Side-chain recognition between a nanobody and a ribulokinase

The target is ribulokinase from Lentilactobacillus, possibly a single domain of it: MDESRVRDEIVSGNISLGIELGSTQIKEVLVTSDFQTIASGDYLWENELDNGIWTYPIEKIWDGIQTSYATLALEVHDKYGVDLKKIGSIGECHDARLHGL

The starting binder is a 121-residue nanobody: QVQLVESGGGLVQAGGSLRLSCAASGFTDSIILSHWYRQAPGKEREWVAAIISKNGRTHYADSVKGRFTISRDNAKNTVYLQMNSLKPEDTAVYYCNVEVLSISFEIDDYWGQGTQVTVSS

A model of the two together, with the target as the first chain:
Amino acid sequence: MDESRVRDEIVSGNISLGIELGSTQIKEVLVTSDFQTIASGDYLWENELDNGIWTYPIEKIWDGIQTSYATLALEVHDKYGVDLKKIGSIGECHDARLHGL
Amino acid sequence: QVQLVESGGGLVQAGGSLRLSCAASGFTDSIILSHWYRQAPGKEREWVAAIISKNGRTHYADSVKGRFTISRDNAKNTVYLQMNSLKPEDTAVYYCNVEVLSISFEIDDYWGQGTQVTVSS
């Protein structure tokens, strides 16, 4: 898919966001309606070891999701020159599930 | 009841500086990404700069890199645009735009009313 078609899919909101919450990071992937991966991002948990135990406060999970999304939106703008304002659907993302991209 | 109040626009000589502010109030969900846009008469709206609320990462249009600085005060829920070395080509109405991601994963954006910046030669 050429950049012009990808740009049109983004502007029209024909894109999907996949979110995976891992033990050490959050992964987010943005795909077009025909499953082309157009951007991806992650957020590494910083300094999450507390008293020898890995912990994930609920507030930090939400902050990570928000930061990962905002980072992805900036990548879309940098790569395609458009703002990420519409998302058609949001779901759990697995790398194998984005096959064909 | 959400509001975005822009201020700081005005008339300035080329080479001068202005600082724009956009104060947000009444938002129940967190603002995650803030932008400045501008629109000159007879032209399409142009993106200028963005900042991520949580980590402060910034991004700029090539036309303003090195001259403009976007910043955010999270405690005041206010985003700023410091504009230095202004050129007549920077003359436009400047708009702030903020994005909110709700806990239900709905994405909404909100626009201010705009503030005029005029740079005379």

The site comprises a helical stretch of the target from Trp62 to Asp78, the loop from Asp83 to Ile87, and strand residues Leu17, Ile19 and Ile90. Numbering is sequential along each chain, not by an antibody scheme. All structures and outcomes here are computed, and none is measured. Every substitution is in the binder, and each design is made from, and compared with, the best so far, called the incumbent.

1. His35Trp in CDR1 and Ser102Arg in CDR3 replace residues that only graze target Lys85 and Trp62, respectively. Predicted affinity rises, and this design becomes the incumbent. Trp35 lies against target Leu74 and His77, while Arg102 stays peripheral. The broad indole probably helps by covering the helix surface, although the two substitutions are not separated.

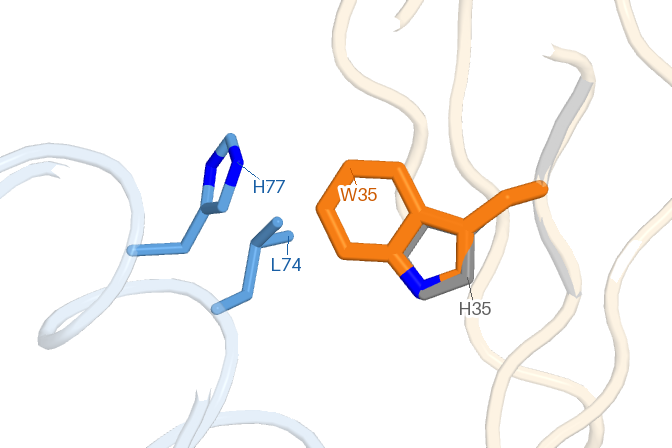
His35Trp beside target Leu74 and His77, with the old side chain gray, the new one orange and target residues blue. Throughout, dashed lines are the polar contacts of just the one model drawn; a bond that most other predictions lack is treated as absent in the text.

2. Leu101Ile, Glu106Trp and Ile107Trp all alter CDR3. Leu101 rests on target Gln66 and Tyr69, Glu106 skims target Lys85 and Lys86, and Ile107 touches target Tyr69 and Lys85, making a backbone hydrogen bond with the latter. The design scores far below the incumbent. No reliable pose emerges, so crowding by the tryptophans is only a conjecture.

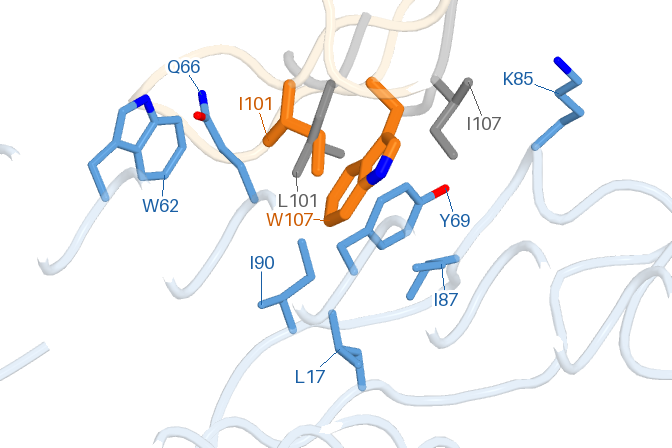
Ile107Trp and Leu101Ile near target Gln66, Tyr69 and Lys85.

3. Leu101Trp, Ser104Leu and Phe105Val rework the same loop. Leu101 meets the target helix, Ser104 brushes target Ile90, and Phe105 fills a hydrophobic pocket formed by target Leu17, Ile19, Trp62, Ile65, Tyr69, Ile87 and Ile90. Predicted affinity is about unchanged, and the incumbent stays. Leu104 and Val105 make no lasting contact, but Trp101 reaches most of the pocket. One aromatic ring apparently stands in for another.

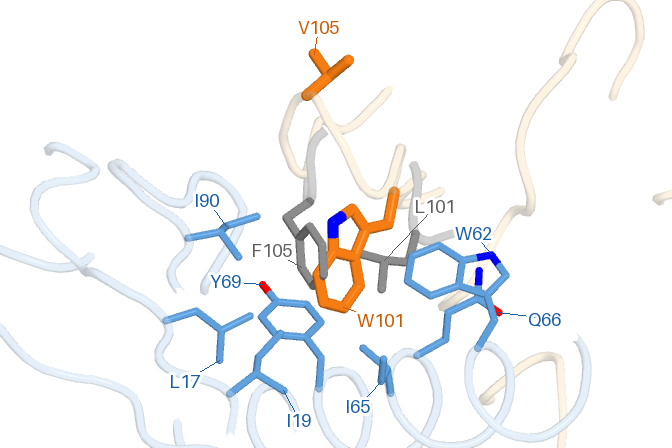
Leu101Trp and Phe105Val among target Leu17, Ile19, Trp62, Ile65 and Ile90.

4. His59Tyr in CDR2 accompanies Phe105Tyr and Asp109Asn in CDR3. His59 touches target Leu74 and hydrogen-bonds to target Asp78, Phe105 occupies the pocket, and Asp109 forms a salt bridge with target Lys85. This design is predicted to bind more weakly. Tyr59 keeps the hydrogen bond, and Asn109 merely touches the lysine. Tyr105 bonds to target Glu92 but leaves target Leu17, Tyr69 and Ile87, perhaps trading nonpolar packing for a partner for its hydroxyl.

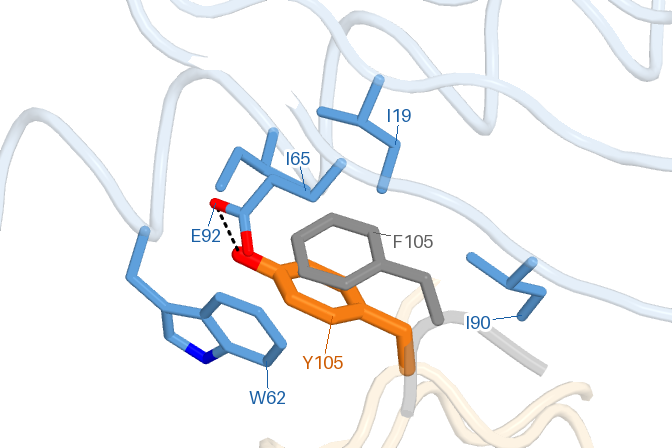
Phe105Tyr with target Ile19, Trp62, Ile65, Ile90 and Glu92.

5. Ile52Thr changes a CDR2 residue seated on target Ala70, Thr71 and Leu74. Arg102Met alters a peripheral position, while Phe105Pro and Ile107Thr replace the pocket ring and the contact with target Tyr69 and Lys85. Predicted affinity falls steeply, and the binder has no dependable placement. Losing several hydrophobic anchors at once, with no substitute ring, is a plausible cause.

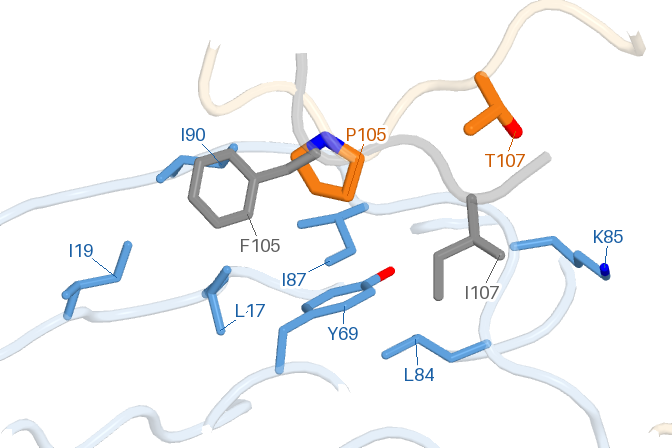
Phe105Pro and Ile107Thr near target Ile19, Tyr69, Lys85 and Ile90.

6. Ser30Asn in CDR1 lengthens a residue that grazes target Gln66, and Asp109Tyr replaces the salt-bridge partner of target Lys85. The pair is predicted to be damaging. Asn30 remains marginal, while Tyr109 rests on the lysine and hydrogen-bonds to the backbone of target Leu84. Binder Phe105 loses its contact with target Ile87 and its backbone bond to target Tyr69. The contacts do not reveal which change matters.

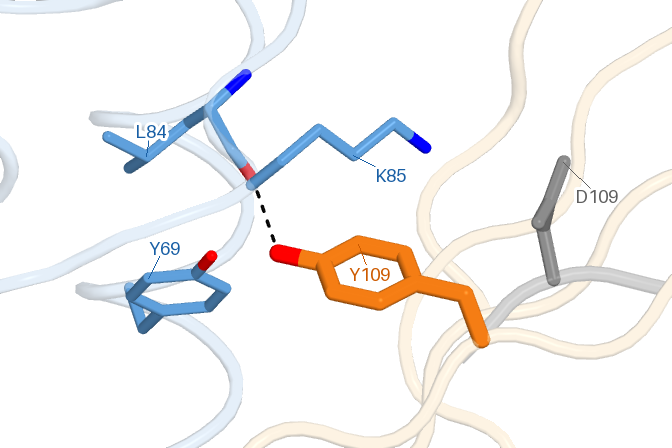
Asp109Tyr beside target Tyr69, Leu84 and Lys85.

7. Ser30Asn is combined with Ser34Gly, Lys54Gly and Ile103Phe. Ser30 and Ile103 lightly touch target Gln66 and Trp62, respectively, and Ser34 has no stable contact. Lys54, in CDR2, lies on target Thr67 and forms a salt bridge with target Asp63. The design scores above the incumbent and replaces it. Asn30 now hydrogen-bonds to target Asp63 and Gln66, Phe103 packs against target Trp62, and the glycines contribute little contact. Removing the lysine may let Asn30 approach the helix, but credit belongs to the set.

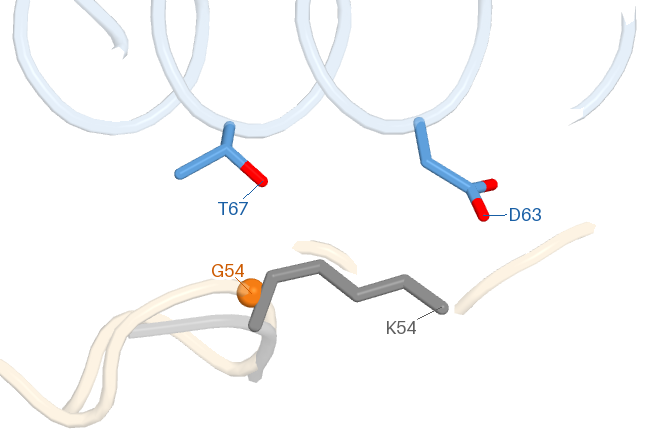
Lys54Gly opposite target Asp63 and Thr67.

8. Asn55Pro replaces a CDR2 contact with target Thr67, and Arg102Ser shortens a residue at the edge of target Trp62. A large fall in predicted affinity follows. Ser102 stays at the edge, Pro55 leaves the target, and binder Asn30 loses its hydrogen bonds. Proline may distort CDR2 and unsettle the neighboring loop, though the serine could also contribute.

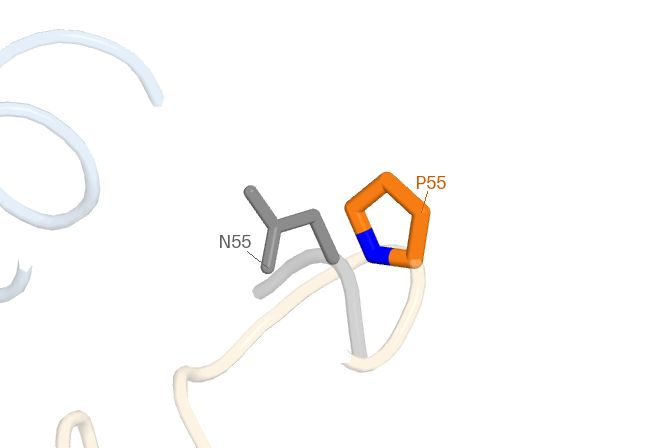
Close-up of the binder's Asn55Pro substitution.

9. Asn30Lys replaces the hydrogen-bonding partner of target Asp63 and Gln66, and Leu101Val shortens a side chain touching target Trp62, Gln66 and Tyr69. Both together are predicted to be tolerated, without displacing the incumbent. Lys30 forms a salt bridge with target Asp63, seemingly a fair exchange. Val101 loses the tryptophan but keeps its other partners.

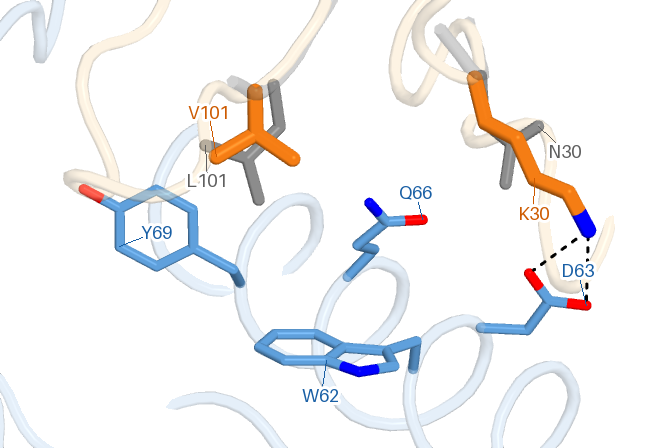
Leu101Val and Asn30Lys with target Trp62, Asp63, Gln66 and Tyr69.

10. Leu33Ile, Asn55Pro, Arg57Leu and Phe103Tyr span all three CDRs. Leu33, Asn55 and Phe103 rest on target Ala70, Thr67 and Trp62, respectively, while Arg57 skims target Asp42 and Thr71. Predicted affinity falls. Leu57 makes no steady contact, but the other replacements keep their partners. Binder Asn30 loses its bond to target Gln66 and Leu101 its packing there, suggesting a poorer overall fit with no clear single cause.

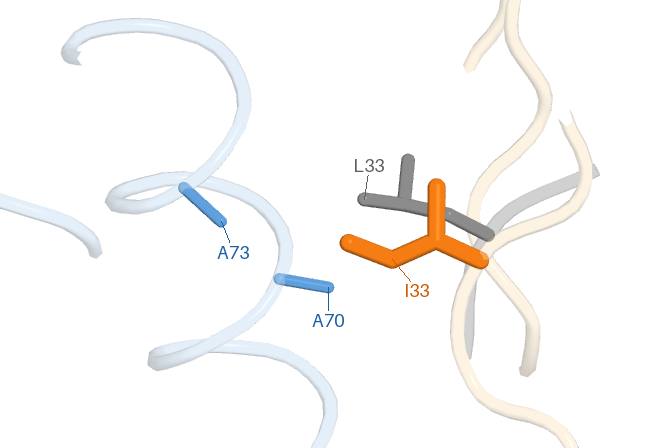
Leu33Ile beside target Ala70 and Ala73.

11. Asn30Ser, Trp35His and Arg102Ser restore starting residues, alongside Gly54Arg. Asn30 bonds to target Asp63 and Gln66, Trp35 covers target Leu74 and His77, and Gly54 and Arg102 hardly reach the target. The design is predicted to bind much more weakly. The pose shifts, His35 disengages and Ser30 only brushes target Gln66. Arg54 gains a salt bridge with target Asp63, which apparently cannot repay the lost CDR1 contacts.

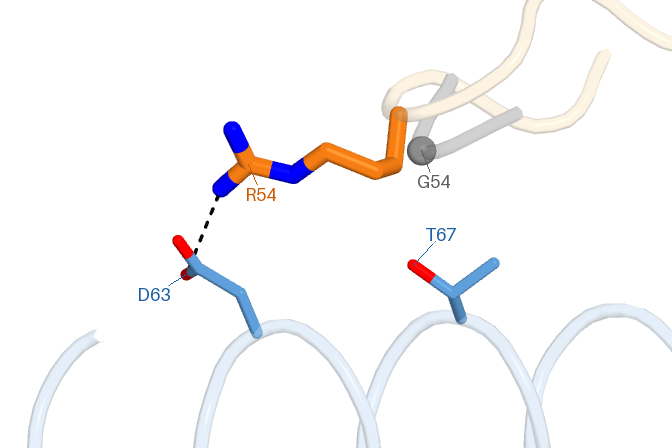
Gly54Arg opposite target Asp63 and Thr67.

12. Asn30Leu and Asn55Val put nonpolar groups where amides meet target Asp63, Gln66 and Thr67. Ile52Arg and Leu101Lys put charges where aliphatic chains meet target Ala70, Thr71 and Leu74, and Trp62, Gln66 and Tyr69, respectively. The result scores far below the incumbent. With no credible pose to inspect, mismatched polarity along the helix is a likely but untested explanation.

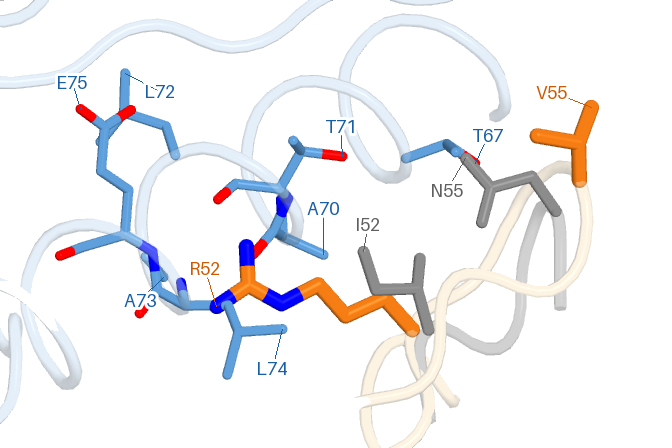
Ile52Arg and Asn55Val near target Thr67, Ala70, Thr71 and Leu74.

13. Gly54Arg enlarges a residue that just reaches target Thr67, and Phe103Val removes the ring lying on target Trp62. The combination is predicted to be damaging. Arg54 pairs with target Asp63 and Val103 still touches the tryptophan, but binder Asn30 loses its bond to target Gln66, and Asn55 leaves target Thr67. Arginine may crowd these neighbors, or valine may cover too little surface.

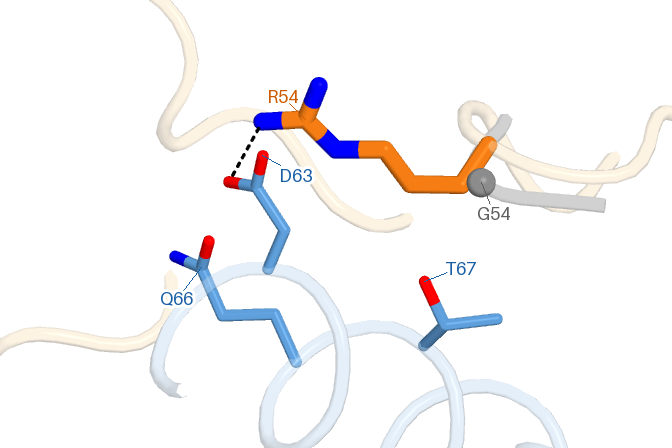
Gly54Arg with target Asp63, Gln66 and Thr67.

14. Trp35His and Ile107Val shrink residues that contact target Leu74 and His77, and Tyr69, Leu84 and Lys85, respectively. Ser53Ile and Arg57Gly alter CDR2 positions with little or no contact. Predicted affinity drops. The CDR2 replacements stay clear of the target, His35 only grazes target Leu74, and Val107 retains just target Tyr69. Thinner packing at both sites probably explains the loss.

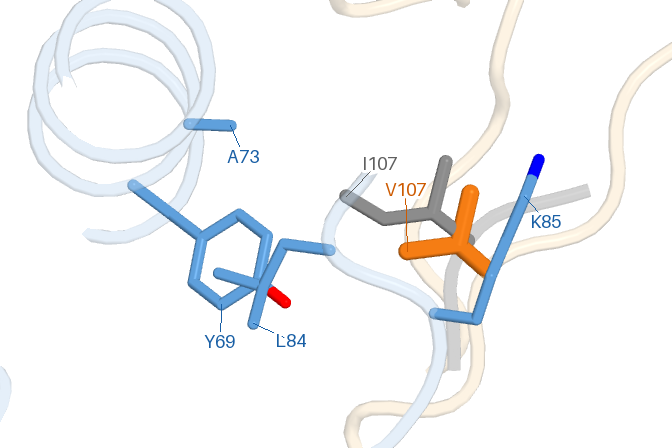
Ile107Val beside target Tyr69, Leu84 and Lys85.

15. Ile32Met changes a CDR1 contact with target Gln66 and Ala70. It comes with Trp35Tyr over target Leu74 and His77, Gly54Asn near target Thr67, and Ile107Trp between target Tyr69 and Leu84. The design is predicted to bind far more weakly, and its placement is uncertain. As in design 2, Trp107 may be too bulky, although it is never tested alone.

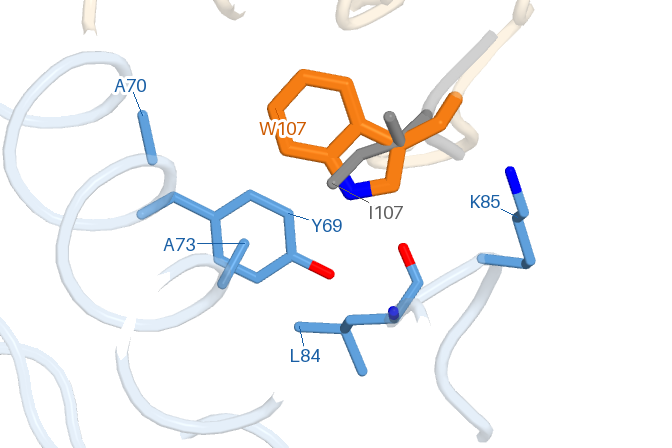
Ile107Trp near target Tyr69, Ala73, Leu84 and Lys85.

16. Ser53Ile changes a noncontacting residue, Arg102Asp reverses a charge at the fringe of target Trp62, and Asp109Tyr replaces the salt bridge to target Lys85. The set is predicted to be advantageous and becomes the incumbent. Ile53 and Asp102 add no real contact. Tyr109 packs on target Leu84 and bonds to its backbone, while binder Ile107 gains target Ile87 but loses its backbone bond to target Lys85. Better packing on this loop may help. However, Tyr109 also appears in the lower-scoring design 6, so any benefit seems to depend on context.

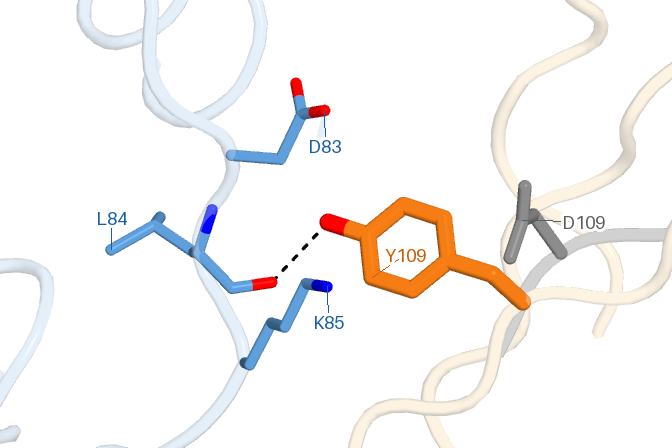
Asp109Tyr beside target Asp83, Leu84 and Lys85.

Design 16, which carries forward the substitutions of designs 1 and 7, is best overall and scores far above the start, with a confidently predicted interface: QVQLVESGGGLVQAGGSLRLSCAASGFTDNIILGWWYRQAPGKEREWVAAIIIGNGRTHYADSVKGRFTISRDNAKNTVYLQMNSLKPEDTAVYYCNVEVLDFSFEIDYYWGQGTQVTVSS

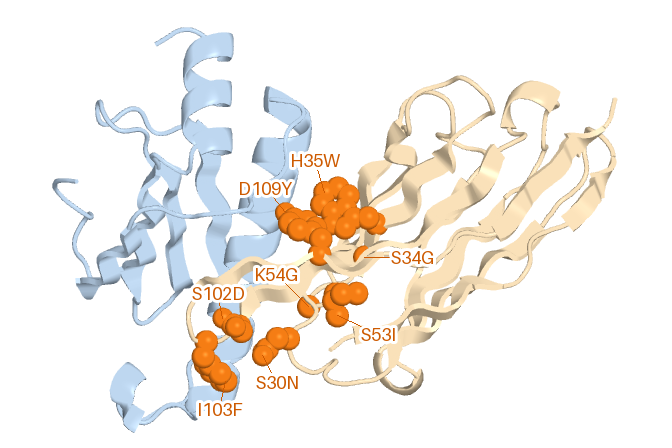
The final complex, with the target pale blue, the binder pale orange and side chains that differ from the start as orange spheres.

The predictions favor an aromatic ring in the target pocket around Leu17, Ile19, Trp62, Ile65 and Ile90, supplied by binder Phe105 or, comparably, Trp101. They favor nonpolar cover along the helix: binder Phe103 on target Trp62, Ile32, Leu33 and Ile52 around target Ala70, and Trp35 with framework Trp47 at target His77. On the target loop around Leu84, the preferred binder residues are the medium-sized Ile107 and, in this background, Tyr109. Polar binder residues suit the polar patches, with Asn30 or Lys30 near target Asp63 and Gln66, Asn55 on target Thr67, and His59 at target Asp78.

Salt bridges from binder positions 54 and 109 appear dispensable. The predictions disfavor designs that leave the pocket without a ring, shrink Trp35, replace Ile52 with a polar residue, or carry Arg54, Pro55 or Trp107. Because the substitutions come in groups, each preference is an inference from the company it keeps.